Engineer: How can a binder cover exposed hydrophobic side chains while accommodating the charged groups around them? That is the problem at this site on the Na+-translocating membrane potential-generating system MpsC domain-containing protein from Formimonas warabiya.

The target sequence is MLHDIIKKVEEINYRISEISKIDYMGLKGIIILNENNESSGVILLSDRREIQFNILASGQLAAYHESNQKIVSGLRTKILDLMKLRKQRDTLFREFILQTDDPSMKDDITYSLELL

The starting minibinder, of 94 residues, is GLTVKEAFERFIRDARESARRLRREGASAFERFEEKNRLRDIWKEYIRGLRARNLLYYLQLLFYASKALRFIEVGKDAEELLDRARRFLDRYIS

Backbone model:
């Protein structure tokens, strides 16, 4: 059980890092702000532009500036994959809390889950 | 090779130094992202080949490291997070 959780977390972390390494198309990275209720983010391009976008309640992605909307829309799959991977990792954390009876340790696990 | 304690002591020190520098300098989103990646890569070297004696404690330390990198990436104040991680490390890892 714990071995499987650690392996899955490491694989998720690897896949998240692979999103940041795919820069042939001009992408350097994606920062998602406000986890769980994903409200905004920043796309980082190889020419060092920072493209801000909102994540709407509908799940649609809206660039702050309309001139960047095509870039945001073109990266939608990668943005959604990143969000999904982070949610999967959070789910593994929740399964983890069931493995201990130590109240102090459960407090640290709960604290970690409430962040971002 | 490092012990689990040595690896996380180094990571907590490195992450605190980076977080303080980025905050002091008013770092851009690019600078935060690049520093987060640098820390992640160093962190991966610290934990390469580690054998944790308690997988439960190790998993919680991995979560703290993940959250610290997250805070650095988004520009959140990491002091309380890193203080908690240090106390957890001291309490549960010999």
């Amino acid at each position: 059980m714990l071995h499987d959780i650690i392996k899955k977390v490491e694989e998720i972390n690897y896949r998240i890092s692979e999103i940041s390494k795919i820069d042939y198309m001009g992408l350097k990275g994606i920062i998602i702000l406000n986890e769980n209720n994903e409200s905004s983010g920043v796309i980082l391009l190889s020419d060092r532009r920072e493209i801000q976008f909102n994540i709407l309640a509908s799940g649609q992605l809206a660039a702050y500036h309309e001139s960047n909307q095509k870039i945001v829309s073109g990266l939608r799959t990668k943005i959604l994959d990143l969000m999904k991977l982070r949610k999967q990792r959070d789910t593994l954390f929740r399964e983890f809390i069931l493995q201990t009876d130590d109240p102090s340790m459960k407090d640290d696990i709960t604290y970690s889950l409430e962040l971002l | 090779g490092l012990t689990v304690k040595e690896a996380f002591e180094r990571f907590i020190r490195d992450a605190r130094e980076s977080a303080r520098r980025l905050r002091r300098e008013g770092a851009s989103a690019f600078e935060r992202f690049e520093e987060k990646n640098r820390l992640r890569d160093i962190w991966k070297e610290y934990i390469r080949g580690l054998r944790a004696r308690n997988l439960l404690y190790y998993l919680q330390l991995l979560f703290y490291a993940s959250k610290a990198l997250r805070f650095i990436e988004v520009g959140k104040d990491a002091e309380e997070l890193l203080d908690r991680a240090r106390r957890f490390l001291d309490r549960y890892i010999s």

Analyst: Every structure and change in binding here is a prediction, and none is a measurement. The binder's second helix meets the target's strands, while its third and fourth lie mainly against target helices.

Engineer: The first design is E34→I + L56→M. Binder E34 forms a salt bridge with target R48, and binder L56 nestles among target L2, F96, Q99, T100 and M105. What happens?

Analyst: Predicted affinity decreases, so the starting design stays. Methionine keeps the same neighbours, but isoleucine only grazes R48. The lost charge pair is the likelier cause.

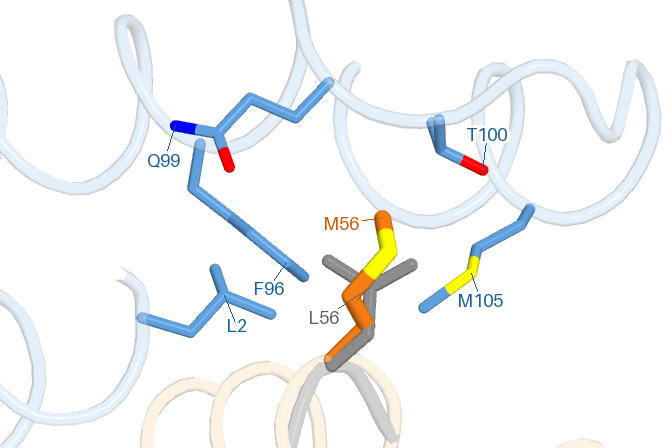
Binder L56→M is shown with the old side chain gray, the new one orange, and target L2, F96, Q99, T100 and M105 blue. Here and below, any dashes link polar atoms that lie close in one sampled model; the description keeps to bonds found in a majority of the models.

Engineer: What about L56→M + Y64→P? Binder Y64 hydrogen-bonds to target D108 and rests against target Y111.

Analyst: The modelled interaction gets weaker. Proline makes no lasting contact, and methionine retains only target F96. Proline may also distort the third helix, since it lacks a backbone hydrogen-bond donor.

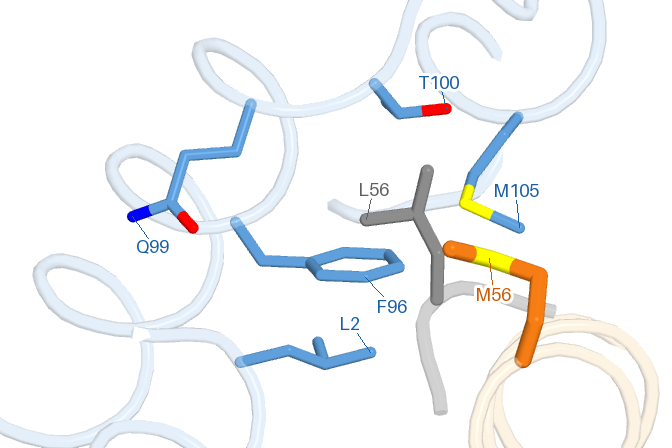
Binder L56→M appears with target L2, F96 and M105.

Engineer: Next is F30→L + R70→H. Binder F30 touches target K28, L44, L45, R48 and E50. Binder R70 hydrogen-bonds to the backbone of target I32, close to target R86.

Analyst: Predicted affinity increases, making this the best design so far. Leucine keeps K28, L44, R48 and the backbone hydrogen bond to E50, while histidine hydrogen-bonds to R86. Relief of repulsion between the arginines may contribute, although neither replacement is tested alone.

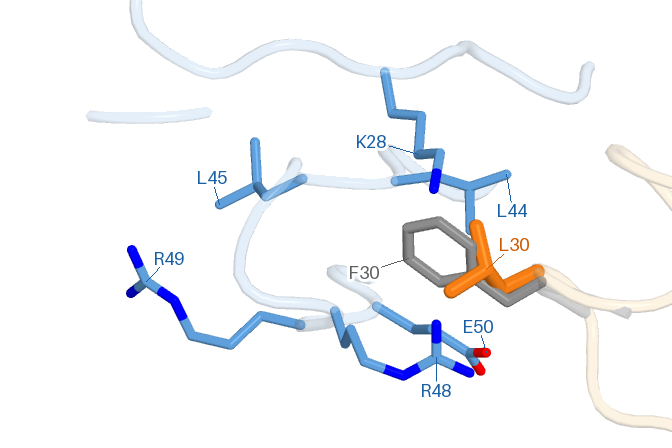
Binder F30→L is drawn beside target K28, L44, R48 and E50.

Engineer: Building on that, what does Y58→K + R84→H do? Binder Y58 touches target I6, and binder R84 touches target Y111.

Analyst: Predicted affinity is about the same, so neither is kept. Lysine still reaches I6, and histidine meets target D108, Y111 and S112. Lysine's long hydrocarbon stem may stand in for the ring.

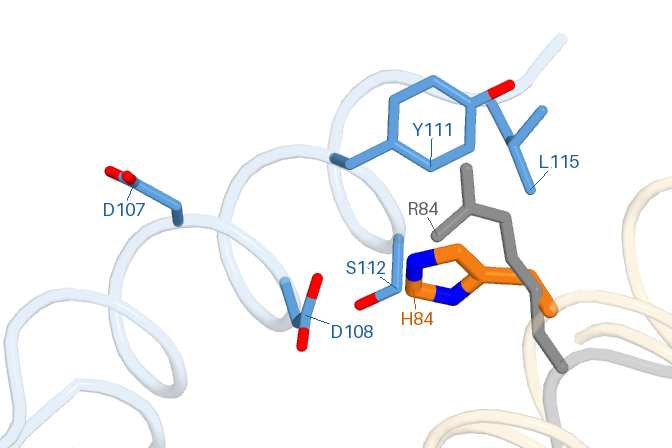
Binder R84→H is shown near target D108, Y111 and S112.

Engineer: And A29→V + L59→F? Binder A29 only brushes target I31, V42, L44 and E50, while binder L59 sits against target I5, I6 and F96.

Analyst: There is a large predicted loss. Valine presses against V42, L44 and E50, and phenylalanine adds target V9 and F93, but hydrogen bonds to target E50 and R86 disappear elsewhere. Extra bulk at either position may shift the binder out of place.

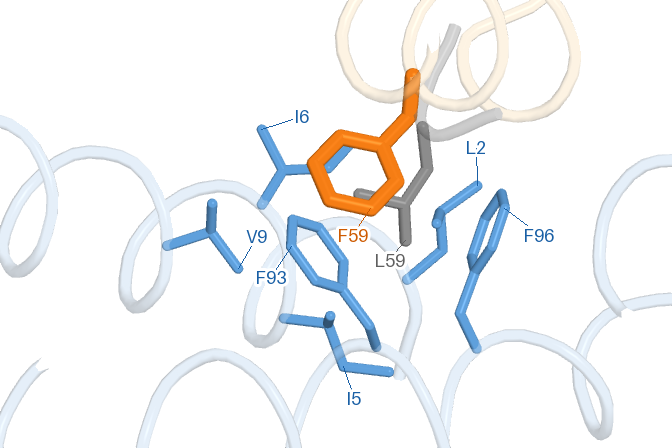
Binder L59→F appears among target I5, I6, V9, F93 and F96.

Engineer: How does L59→I + Y64→G fare? It alters that same leucine and the tyrosine that meets target D108 and Y111.

Analyst: The modelled interface deteriorates sharply. Isoleucine touches target I6, F93 and F96, but glycine has no stable partner. As with proline, losing the tyrosine is a plausible cause, though isoleucine's branching could also matter.

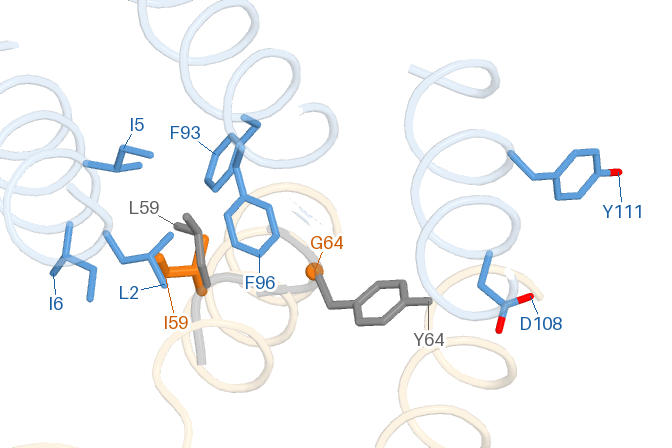
Binder L59→I + Y64→G is shown with target I6, F93, F96, D108 and Y111.

Engineer: Consider Y58→F + F63→I. Binder Y58 contacts target I6, and binder F63 lies among target F93, I97, S112, L115 and L116.

Analyst: The modelled interaction holds steady, and the pair is not adopted. Phenylalanine keeps I6, while isoleucine meets target F93, F96 and I97. This patch seems to accept more than one hydrophobic shape.

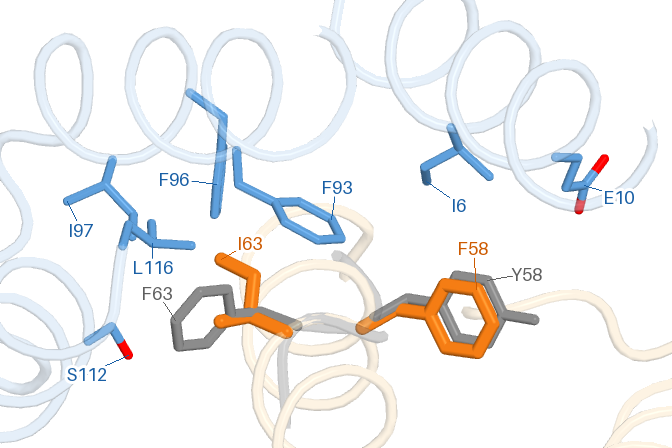
Binder Y58→F + F63→I is drawn with target I6, F93, F96 and I97.

Engineer: What of H70→F + V74→T? Binder H70 hydrogen-bonds to target R86, and binder V74 touches target L33.

Analyst: There is no clear predicted gain or loss, so histidine and valine stay. Phenylalanine lies against target E35 and R86, and threonine keeps L33. The histidine's hydrogen bond therefore looks dispensable, and avoiding positive charge may matter more.

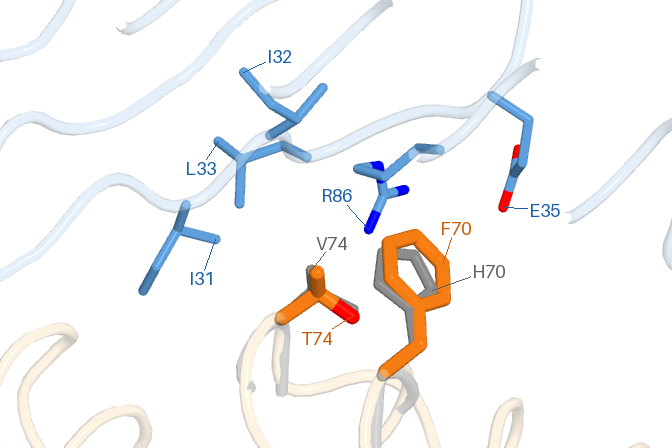
Binder H70→F + V74→T appears beside target L33, E35 and R86.

Engineer: Then comes R40→Y + K67→V. Binder R40 scarcely reaches target S17, and binder K67 leans on target L115.

Analyst: This is expected to be a stronger binder, and it becomes the best design so far. Tyrosine covers target N13, Y14 and S17 and hydrogen-bonds to the Y14 backbone, while valine only skims L115. Elsewhere, binder E31 gains a salt bridge to target R48 as binder E34 loses one to target K28. The ring's added coverage may explain the result, but its effect is not isolated.

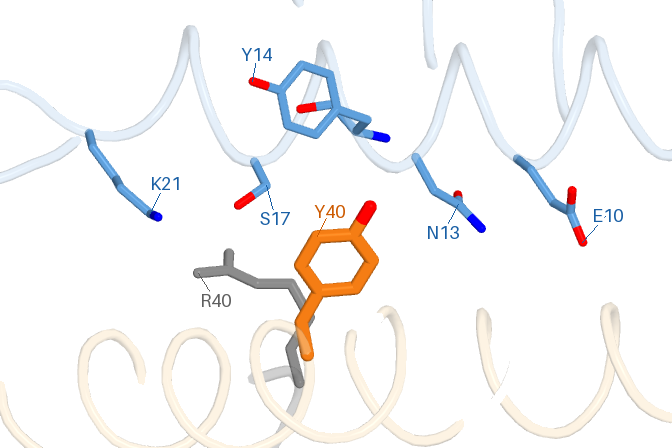
Binder R40→Y is shown with target N13, Y14 and S17.

Engineer: From there, what about Y58→N + R84→D? Binder Y58 now hydrogen-bonds to target E10 besides touching I6, and binder R84 rests on target Y111.

Analyst: Predicted affinity decreases. Asparagine hardly reaches I6, while aspartate keeps Y111. The shorter side chain at 58 may cover too little, and aspartate may be repelled by target D107 and D108.

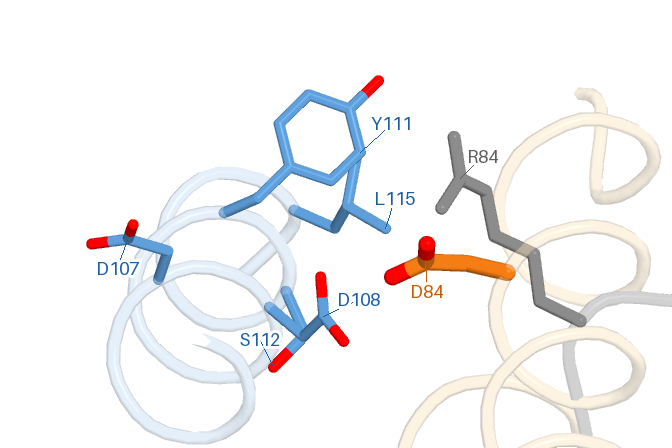
Binder R84→D appears near target D107, D108 and Y111.

Engineer: And K44→R + E80→Q? Binder K44 grazes target Y14, and binder E80 lies against target Y111.

Analyst: Predicted affinity is essentially unchanged, and neither is carried forward. Arginine settles against Y14, and glutamine keeps Y111. That contact apparently does not require a negative charge.

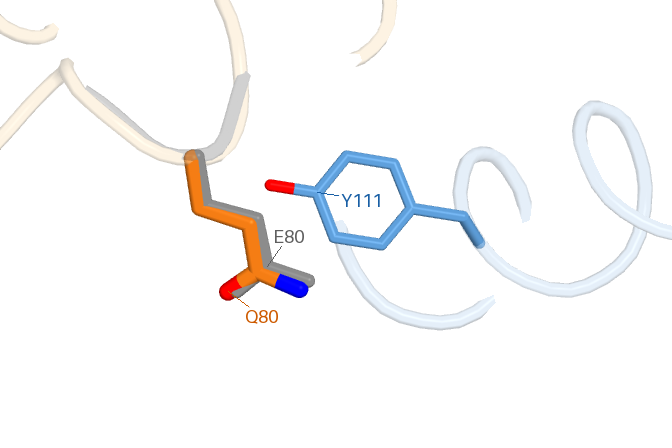
Binder E80→Q is drawn beside target Y111.

Engineer: Next is Y40→A + Q60→Y. Binder Y40 covers target N13, Y14 and S17. Binder Q60 touches target M105 and D108 and hydrogen-bonds to target S112.

Analyst: The modelled interaction gets much weaker. Alanine has no steady partner. The new tyrosine meets target I97, M105 and I109, bonding to the I97 backbone instead of S112. Both the uncovered helix and the lost polar contact could contribute.

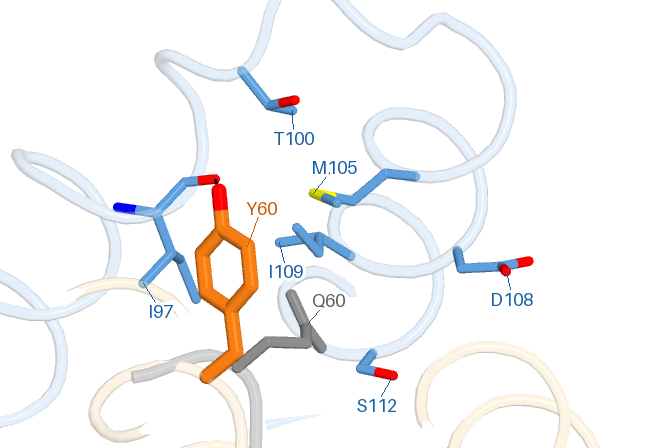
Binder Q60→Y is shown among target I97, M105, I109 and S112.

Engineer: What does L56→M + Y57→E do? Binder L56 now touches target T100 and M105, and binder Y57 also meets M105.

Analyst: The modelled interface is about as good as before, so the best design so far stands. Methionine reaches target L2, F96 and T100, while glutamate makes no persistent contact. This tolerance suggests that the earlier losses involving methionine owe more to its companion replacements.

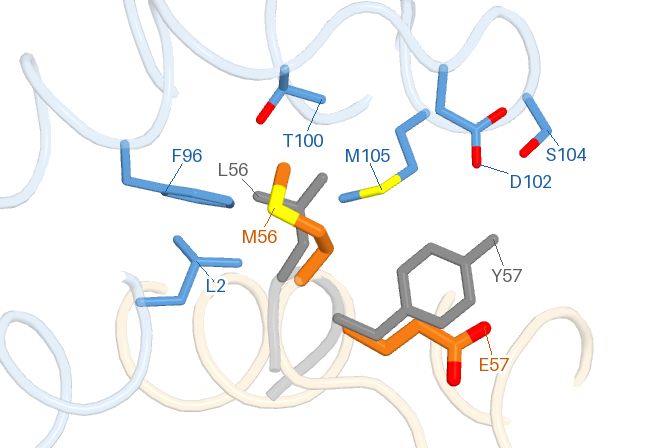
Binder L56→M + Y57→E appears with target L2, F96, T100 and M105.

Engineer: How about Y40→R + H70→R? This restores the starting residues where tyrosine meets target N13, Y14 and S17 and histidine bonds to target R86.

Analyst: Predicted affinity decreases greatly. Binder R40 keeps only S17. Binder R70 bonds to the backbone of target I32 and touches target L116, but again brings positive charge near R86. Since binder L30 and V67 remain, at least one of the reverted positions matters, probably through coverage or repulsion.

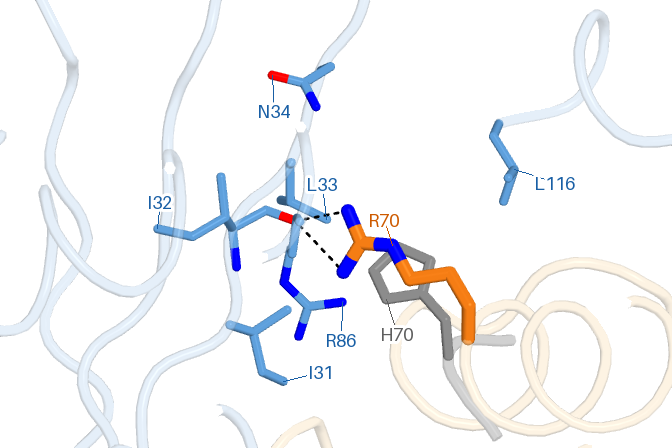
Binder H70→R is drawn near target I32, R86 and L116.

Engineer: Consider F33→L + Q60→L. Binder F33 spans target S20, K21, G29, I31 and L44, while binder Q60 meets target M105, D108 and S112.

Analyst: A much weaker binder is expected. Binder L33 loses S20 and K21, and binder L60 moves to target I97 and I109 without the S112 hydrogen bond. The ring's reach, the amide's polarity or both may be needed.

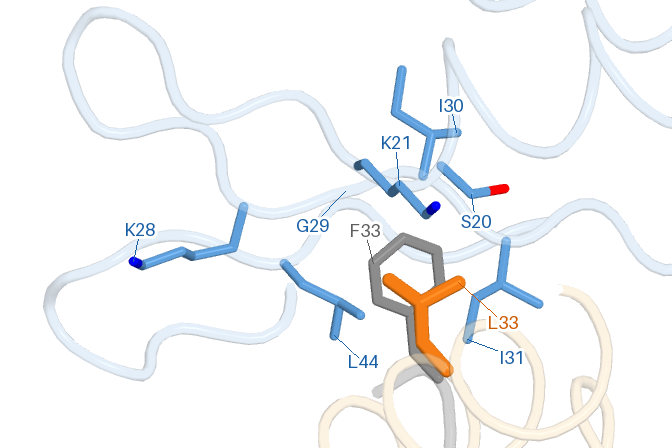
Binder F33→L appears among target S20, K21, G29, I31 and L44.

Engineer: What of F71→Y + E80→K? Binder F71 lightly brushes target L115, and binder E80 contacts target Y111.

Analyst: The result is a predicted loss. Tyrosine gains a hydrogen bond to the L115 backbone, but lysine nearly leaves Y111. Since glutamine is tolerated at 80, the trouble may be positive charge or poorer contact with that ring.

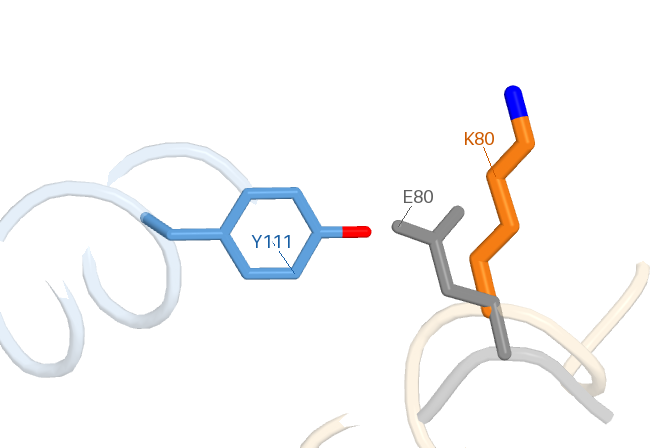
Binder E80→K is shown beside target Y111.

Engineer: And S66→Y + R84→G? Binder S66 hydrogen-bonds to target N13 and touches target F93, while binder R84 meets target Y111.

Analyst: The modelled interface deteriorates severely. Tyrosine contacts target V9, N13 and F93 without serine's hydrogen bond, and glycine gives up Y111. Binder Y40 also loses its bond to target Y14. The added ring may crowd that region, and glycine may loosen the fourth helix.

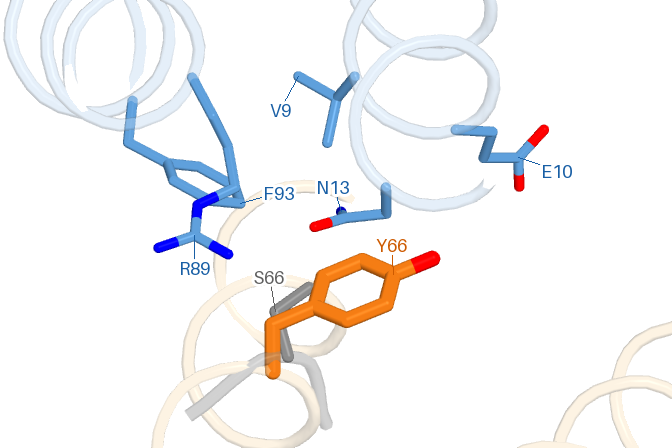
Binder S66→Y is drawn with target V9, N13 and F93.

Engineer: Which design is best overall?

Analyst: The one carrying F30→L + R40→Y + K67→V + R70→H. It is expected to be a much stronger binder than the start, and its interface is predicted with confidence.

Its sequence is GLTVKEAFERFIRDARESARRLRREGASALERFEEKNRLYDIWKEYIRGLRARNLLYYLQLLFYASVALHFIEVGKDAEELLDRARRFLDRYIS

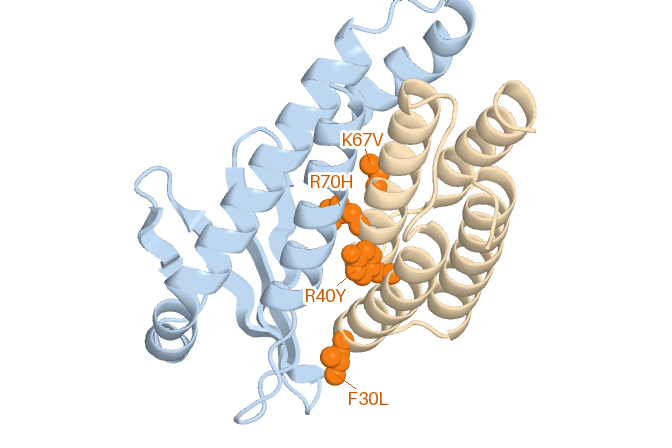
The whole final complex shows the target in pale blue, the binder in pale orange, and side chains that differ from the start as orange spheres.

Engineer: So what does this target want from a binder?

Analyst: The predictions favor a fitted hydrophobic centre with polar contacts around it, although paired replacements leave individual contributions uncertain. Binder L59 and F63 cover the patch around target F93, with isoleucine tolerated at 63. Aromatic rings are favored at binder F33, over the target's strands, at binder Y40, against target N13, Y14 and S17, and at binder Y64, beside target D108 and Y111. Binder Q60 and the small S66 supply hydrogen bonds to target S112 and N13, respectively. Binder position 70 suits histidine or phenylalanine beside target R86, and position 58 suits a side chain long enough to reach target I6.

The predictions lean against arginine at binder position 70, lysine at 80, aspartate at 84, added bulk at 29, 59 or 66, and glycine or proline in the contacting helices. New contacts often fail to bring a predicted gain when existing ones are lost along the way.